Biochemist: The surface this minibinder covers is mostly helix and loop, with exposed hydrophobic side chains flanked by charged ones. It belongs to ribosomal RNA large subunit methyltransferase H from Mesomycoplasma hyopneumoniae.

The target sequence is: MKISIISFGSSPREWLGLYKKEINKIKQFKYQIEFINLSEHSQENIELKKMLETKDILQKIPKNSSCYLFTERGKTVTSKEFSQLLNFSNICFIIGGSYGVDEKLIAKSRPDIGFLSFGKLTFAHKIFKLIVLEQIYRGFSIKFNRKYHHAD

The starting binder, with 69 residues, is: QSELDKLFEGKTPPEFVAMLARLAGGPSAEEGAARINRMSGQQFVALIEAAREDEGAELQRELARLRAQ

In silico complex, binder last:
């Protein structure tokens, strides 16, 4: 079973090590985490940049995945709702580039993509990636709460 | 049982993020997020571990309280 995370840009080596630690904890729940790192386009026209980046995202979404975009305009999920996403065998999360994504293009091209919000606070990409991994780990912990809490 | 189920669910993702911002300090959640964005990876992991410990300690206290009923 697999979770793919589409994101933009490279992360410093220190942060790659931190992500690996979280990924290894999640493997114990029988899920592999794959980062799909895309390059930001260098266009000065922001709308064109977002559109081109969004086309690249749409091409990289794994086939037969349950796919979700992180955006402040999305649904604010409960812990239960987020943990229920972890019942799918093939999951794709999308983190947009520095200006976000072309949300109209996504909604038109792939209306099946869910829009999720972790609130309105703005974080750097390297920070938000680790928050996403932490929430995935917590979602699995909720799913197995009886076993996990009784072991402690 | 509904109370117990809610307890194991813990904070929602936005509530967890807001807690991180509060633990990072400053006069507002926005300043907390800005401080987080300036953290090293080690500082941010320490913040996450502090948040986990806080949640874990509260969960244990609430379980003990419910068992005593």
């Amino acid at each position: 079973m697999k979770i793919s995370i589409i994101s933009f840009g490279s992360s410093p080596r220190e942060w790659l090590g931190l992500y690996k630690k979280e990924i290894n904890k999640i493997k114990q729940f029988k899920y592999q985490i794959e980062f799909i790192n895309l390059s930001e386009h260098s266009q000065e026209n922001i709308e064109l940049k977002k559109m081109l980046e969004t086309k690249d995202i749409l091409q990289k979404i794994p086939k037969n995945s349950s796919c979700y975009l992180f955006t402040e305009r999305g649904k604010t999920v409960t812990s239960k709702e987020f943990s229920q996403l972890l019942n799918f065998s093939n999951i794709c999360f999308i983190i947009g580039g520095s200006y976000g994504v072309d949300e109209k293009l996504i909604a038109k091209s792939r209306p099946d993509i869910g829009f999720l919000s972790f609130g309105k606070l703005t974080f750097a990409h390297k920070i938000f990636k680790l928050i996403v991994l932490e929430q995935i780990y917590r979602g699995f912990s909720i799913k197995f709460n009886r076993k996990y809490h009784h072991a402690d | 049982q509904s109370e117990l189920d809610k307890l194991f669910e813990g904070k929602t993702p936005p509530e967890f993020v807001a807690m991180l911002a509060r633990l990072a300090g400053g006069p507002s959640a926005e300043e907390g997020a800005a401080r987080i964005n300036r953290m090293s990876g080690q500082q941010f992991v320490a913040l996450i571990e502090a948040a986990r410990e806080d949640e874990g300690a509260e969960l244990q206290r609430e379980l003990a309280r419910l068992r005593a009923q």

Structural biologist: The structures and binding outcomes here are all computational estimates, and none has been measured. Each mutant is built on the best design so far and compared with it.

Biochemist: Begin with p.Phe16Tyr, in the binder's second helix.

Structural biologist: Phe16 lies against the target's Glu134 and Arg138. Predicted affinity is about the same with tyrosine, so phenylalanine stays. The new hydroxyl hydrogen-bonds to Glu134 and the ring also reaches Gln135, but the bond may only repay the cost of taking those polar groups out of water.

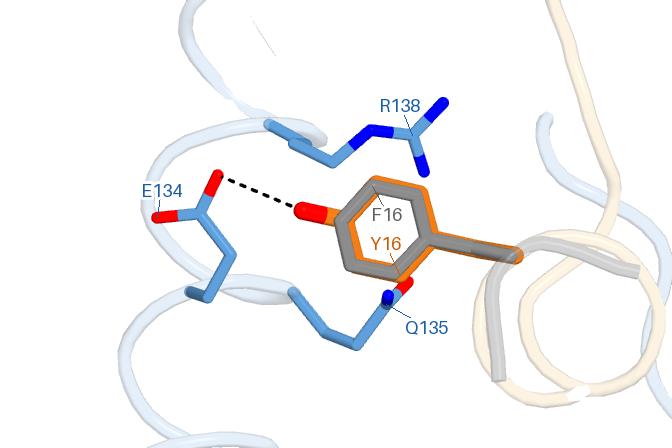
The p.Phe16Tyr replacement beside target Glu134, Gln135 and Arg138, with the old side chain gray, the new one orange and target residues blue. Here and below, any dashes link polar atoms that lie close in one sampled model; the text follows the consensus of the predictions, so the two can differ.

Biochemist: What about p.Ala33Ser, in the third helix?

Structural biologist: Ala33 rests on the target's Leu121 and Phe123. The modelled interface deteriorates sharply. Serine keeps Phe123 but loses Leu121, and other contacts go too, including the salt bridge from binder Arg52 to target Glu22. A hydroxyl probably sits poorly on this nonpolar patch.

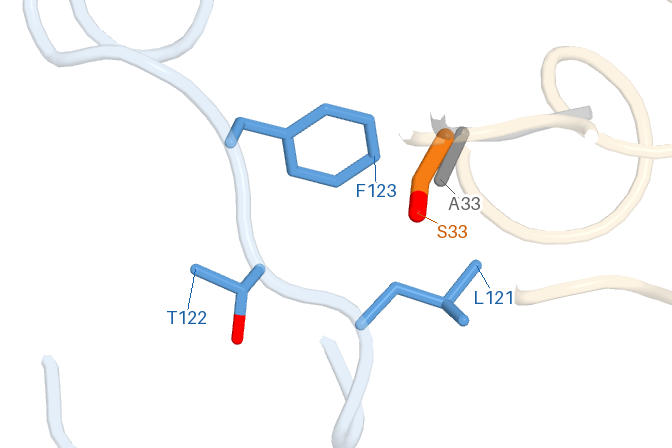
The p.Ala33Ser replacement with target Leu121, Thr122 and Phe123.

Biochemist: And p.Ile36Leu, a turn further along?

Structural biologist: Ile36 packs against Phe123 and Ile127 of the target. Leucine is predicted to weaken binding greatly, and the mutant cannot be placed reliably on the target. Since the two residues are isomers, I suspect the site depends on isoleucine's branching pattern as well as its hydrophobicity.

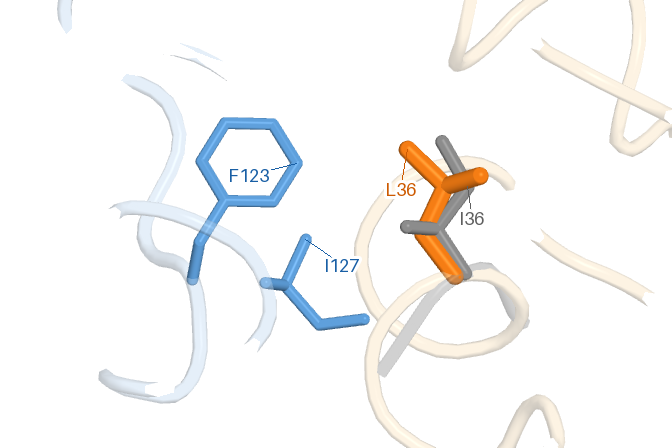
The p.Ile36Leu replacement with target Phe123 and Ile127.

Biochemist: How does p.Lys11Leu fare, in the loop after the first helix?

Structural biologist: Lys11 makes backbone hydrogen bonds with the target's Ser79 and Arg138. Predicted affinity is much lower. Leucine keeps those bonds, so the contacts don't explain the drop. Perhaps the loop needs a flexible, charged side chain here.

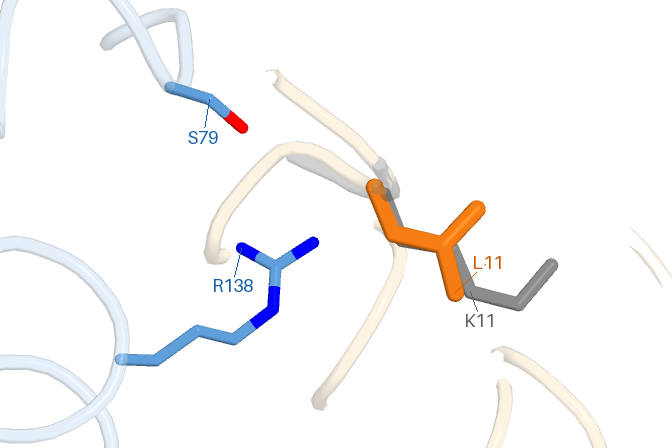
The p.Lys11Leu replacement near target Ser79 and Arg138.

Biochemist: What happens with p.Val17Ala?

Structural biologist: Val17, in the binder's second helix, touches target Phe123. This replacement is predicted to weaken binding. Alanine still reaches the ring, but binder Ile48 loses target Glu134, and the Arg52 bridge to Glu22 breaks. The smaller side chain likely leaves a gap that lets the binder shift.

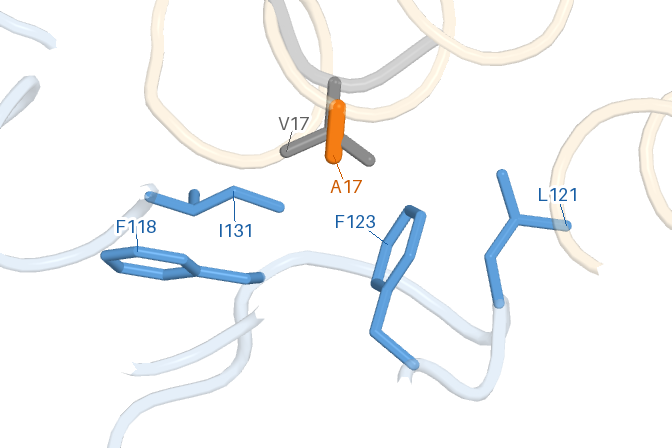
The p.Val17Ala replacement among target Phe118, Leu121, Phe123 and Ile131.

Biochemist: Back at position 33, what does p.Ala33Asp do?

Structural biologist: It replaces the methyl group facing target Leu121 and Phe123. The modelled interface deteriorates severely, with no dependable binding arrangement left. Burying a carboxylate there would be costly, and together with serine, this suggests the patch rejects polar groups.

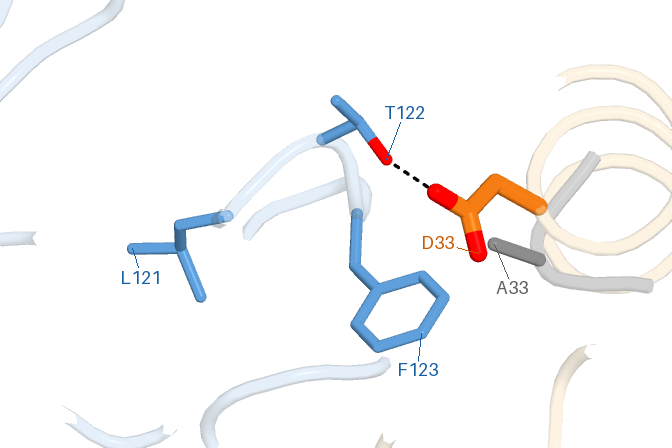
The p.Ala33Asp replacement with target Leu121, Thr122 and Phe123.

Biochemist: Take p.Arg52Leu, in the fourth helix.

Structural biologist: Arg52 forms salt bridges with the target's Glu22 and Glu134, though it also lies near the like-charged Lys25. Predicted affinity is far lower with leucine, and the binder's placement becomes uncertain. Pairing with the glutamates, which leucine cannot do, presumably outweighs any repulsion from the lysine.

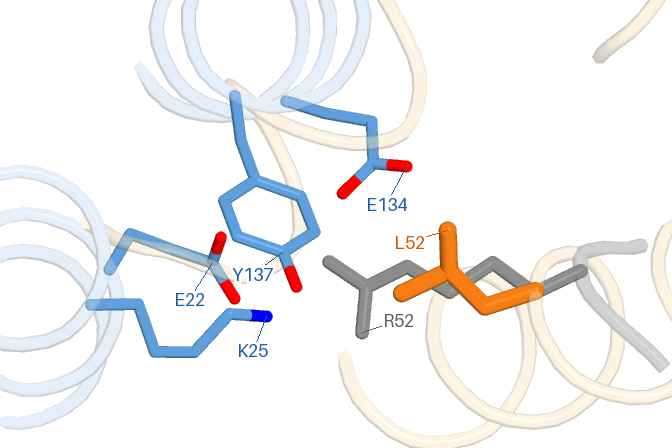
The p.Arg52Leu replacement, overlaid on the earlier design's pose, with target Glu22, Lys25, Glu134 and Tyr137.

Biochemist: What of p.Leu20Thr, in the second helix?

Structural biologist: Leu20 only grazes target Ile131. Threonine is predicted to weaken binding substantially. It has no lasting target contact, and although binder Arg52 gains packing on Glu134, Pro13 loses target Val77 and Asn37 loses target Ala124. A short, polar, beta-branched residue may unsettle the helix or the binder's own packing.

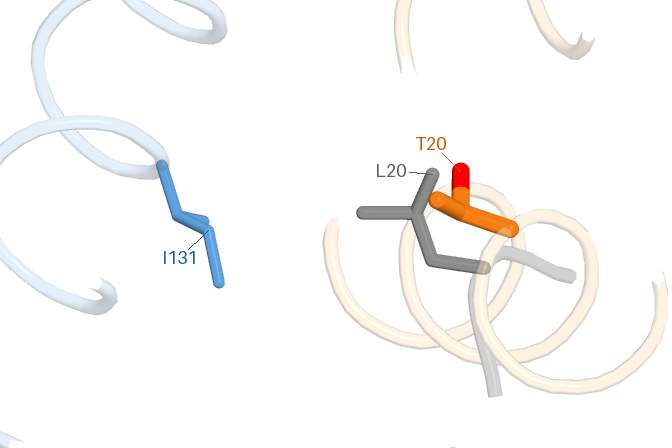
The p.Leu20Thr replacement near target Ile131.

Biochemist: Then there is p.Pro13Met, at the start of that helix.

Structural biologist: Pro13 sits against the target's Val77, Phe82, Phe118 and Gln135. The modelled interface improves, and this mutant becomes the best design so far. Methionine keeps Val77, Phe82 and Phe118, extends to Phe70, Leu116 and Ser117, and forms a backbone-to-backbone hydrogen bond with Val77. Nearby, binder Glu9 engages target Thr78, while Phe8 loses target His149. The gain plausibly comes from filling a hydrophobic pocket more deeply and from supplying the backbone NH that proline lacks.

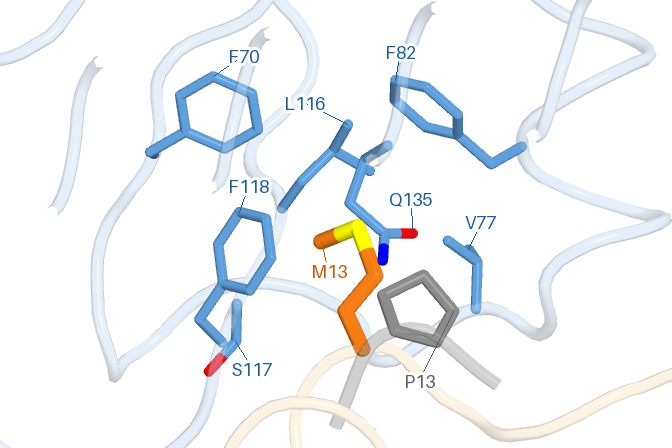
The p.Pro13Met replacement among target Phe70, Val77, Phe82, Leu116, Ser117, Phe118 and Gln135.

Biochemist: With Met13 in place, what does p.Gly10Gln do?

Structural biologist: Gly10 ends the binder's first helix, just brushing target Thr78 and Ser79. Predicted affinity is much higher, making this the best design so far. Glutamine itself only skims Thr78. However, binder Phe8 now packs on the target's Arg138, Ile142 and Tyr148, while Glu9 lets go of Thr78. The effect looks indirect: replacing a flexible glycine may steady the helix end and reseat Phe8.

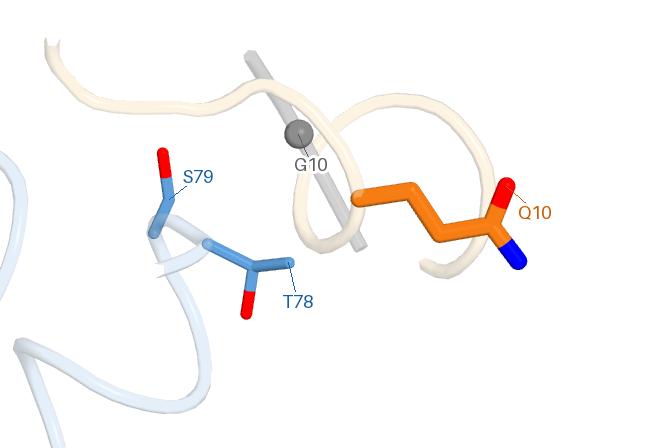
The p.Gly10Gln replacement near target Thr78 and Ser79.

Biochemist: On the design carrying Gln10 and Met13, how does p.Leu20Met compare?

Structural biologist: Leu20 still makes only glancing contact with target Ile131. The modelled interface is comparable, and leucine is kept. Methionine packs properly on Ile131, but binder Glu9 loses target Ile142 and Asn37 loses Ala124. Given the threonine result, a sizeable, helix-friendly hydrophobic residue seems to matter more than the direct contact.

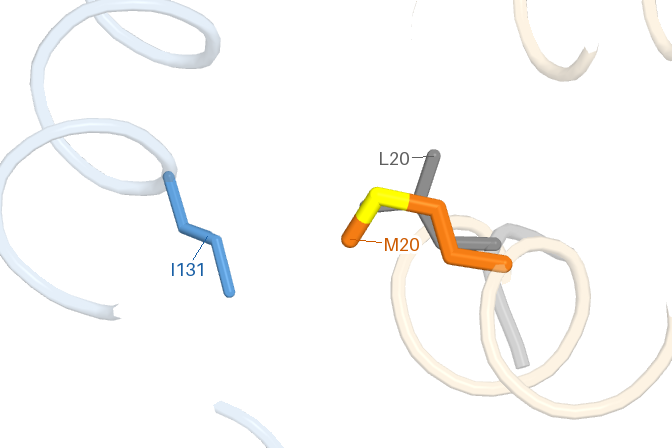
The p.Leu20Met replacement near target Ile131.

Biochemist: And p.Lys11Arg?

Structural biologist: In this design, Lys11 holds target Ser79 through backbone hydrogen bonds. Predicted affinity hardly moves, so lysine remains. Arginine makes the same bonds and, unlike leucine, preserves a long, positively charged side chain, which may be why it is tolerated.

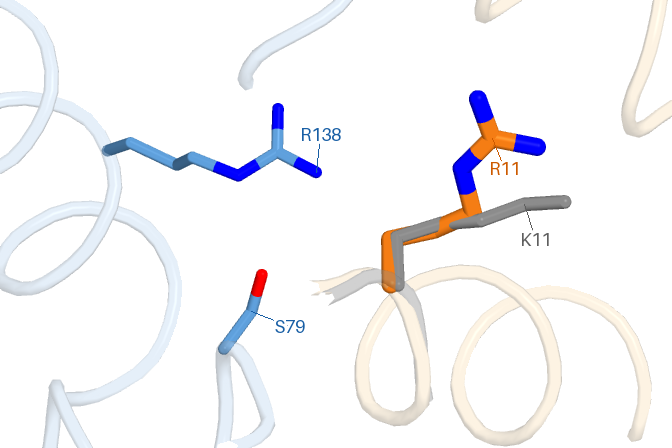
The p.Lys11Arg replacement near target Ser79 and Arg138.

Biochemist: What about p.Phe44Val, in the fourth helix?

Structural biologist: Phe44 nestles among the target's Trp15, Ile127, Leu130 and Ile131. Valine is predicted to leave binding much as it is, and is not adopted. It loses Ile131 but retains the others, so a smaller hydrophobic group apparently covers enough of this patch.

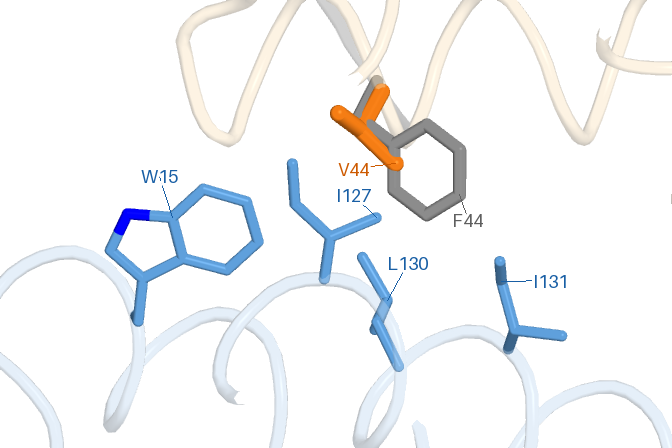
The p.Phe44Val replacement among target Trp15, Ile127, Leu130 and Ile131.

Biochemist: How about p.Ala29Pro?

Structural biologist: Ala29 touches target Leu121 from the start of the binder's third helix. The modelled interface is essentially unchanged, and alanine stays. Proline keeps that contact. It probably fits because a helix's first turn does not need the backbone NH for a helical hydrogen bond.

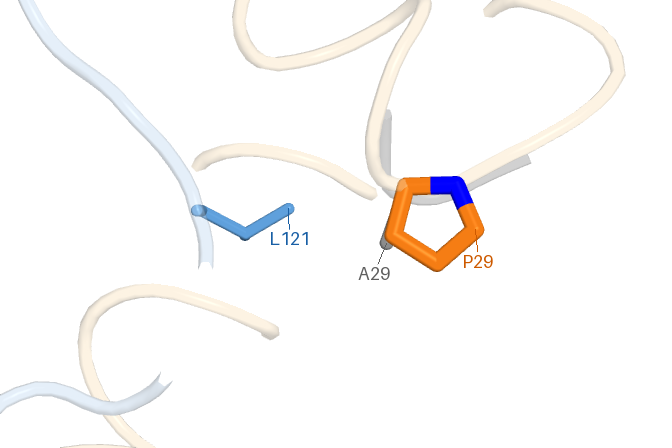
The p.Ala29Pro replacement beside target Leu121.

Biochemist: What follows from p.Ile36Asp?

Structural biologist: This removes the isoleucine lying on target Phe123 and Ile127. Predicted affinity is drastically lower, and no credible pose emerges. Aspartate would put a charge against nonpolar side chains. Since leucine also fares badly, the site seems to want both hydrophobicity and a particular shape.

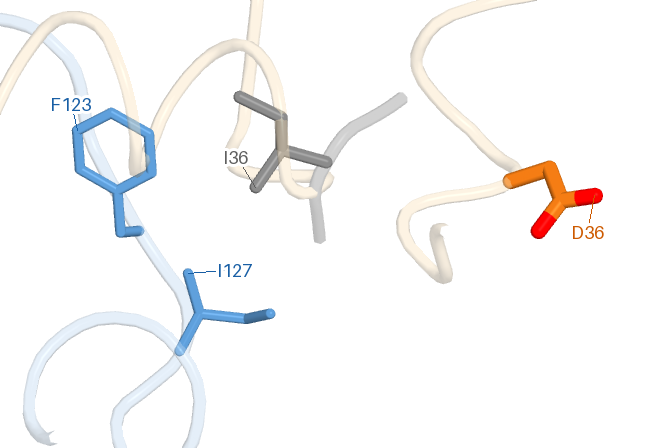
The p.Ile36Asp replacement, overlaid on the earlier design's pose, with target Phe123 and Ile127.

Biochemist: What does the charge reversal p.Arg65Glu do?

Structural biologist: Arg65, near the end of the binder's fourth helix, has no persistent contact with the target. Predicted affinity is similar, and arginine is retained. Glutamate makes no steady contact either, so the position is probably too remote for its charge to count.

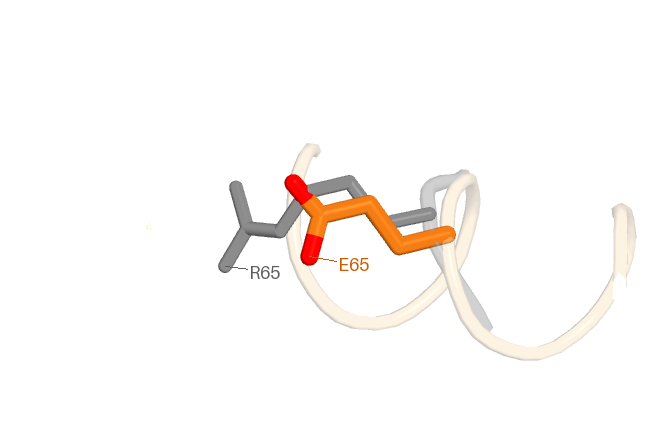
The p.Arg65Glu replacement, with no target residue close enough to be drawn.

Biochemist: And p.Lys11Tyr, back in the loop?

Structural biologist: Lys11, again, is backbone-bonded to target Ser79. Tyrosine is predicted to weaken binding markedly. Those bonds survive, but binder Met13 loses the target's Phe70 and Gln135. With leucine also costly and arginine tolerated, the loop seems to favor a long, basic residue, though the contacts don't show why.

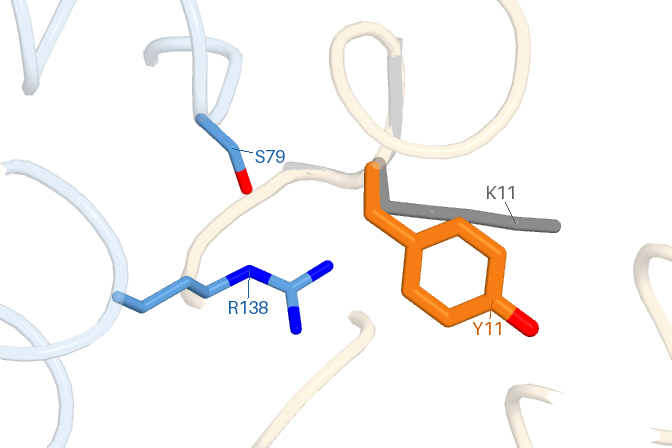
The p.Lys11Tyr replacement near target Ser79 and Arg138.

Biochemist: Which design comes out best overall?

Structural biologist: The one carrying p.Gly10Gln and p.Pro13Met. Its predicted affinity is far higher than that of the starting binder, and its interface is modelled with confidence.

Its sequence is: QSELDKLFEQKTMPEFVAMLARLAGGPSAEEGAARINRMSGQQFVALIEAAREDEGAELQRELARLRAQ

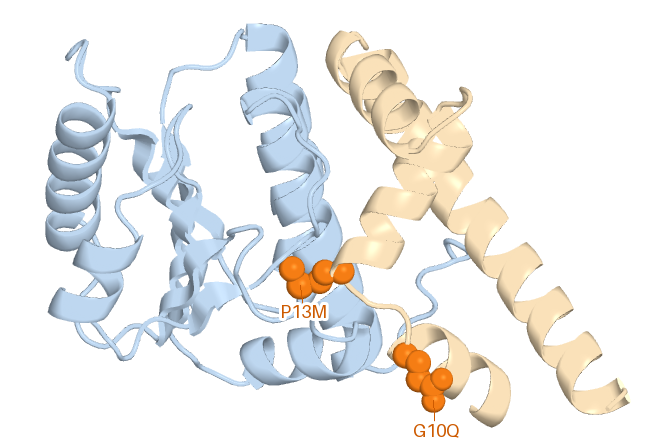
The final complex, with the target pale blue, the binder pale orange and the side chains that differ from the start as orange spheres.

Biochemist: So what does this target want from a binder?

Structural biologist: The predictions favor methionine at binder position 13, reaching into the pocket lined by target Phe70, Val77, Phe82 and Phe118 while its backbone pairs with Val77. They favor glutamine over glycine at 10, with binder Phe8 seated against target Arg138, Ile142 and Tyr148, and lysine or arginine at 11.

Around target Phe123, they favor closely fitted nonpolar side chains: valine at binder position 17, alanine at 33 and isoleucine at 36. Position 20 suits leucine or methionine, and arginine at 52 pairs with target Glu22 and Glu134. Binder Asn37 also hydrogen-bonds to the backbone of target Thr122 and Ala124, and Glu55 pairs with target Arg138, though neither is varied here. Positions 16, 29, 44 and 65 each tolerate the one alternative tried.

For predicted binding, the things to avoid are polar groups at 33, leucine or aspartate at 36, a smaller residue at 17, threonine at 20, leucine or tyrosine at 11, and trading the charge at 52 for a hydrophobic side chain.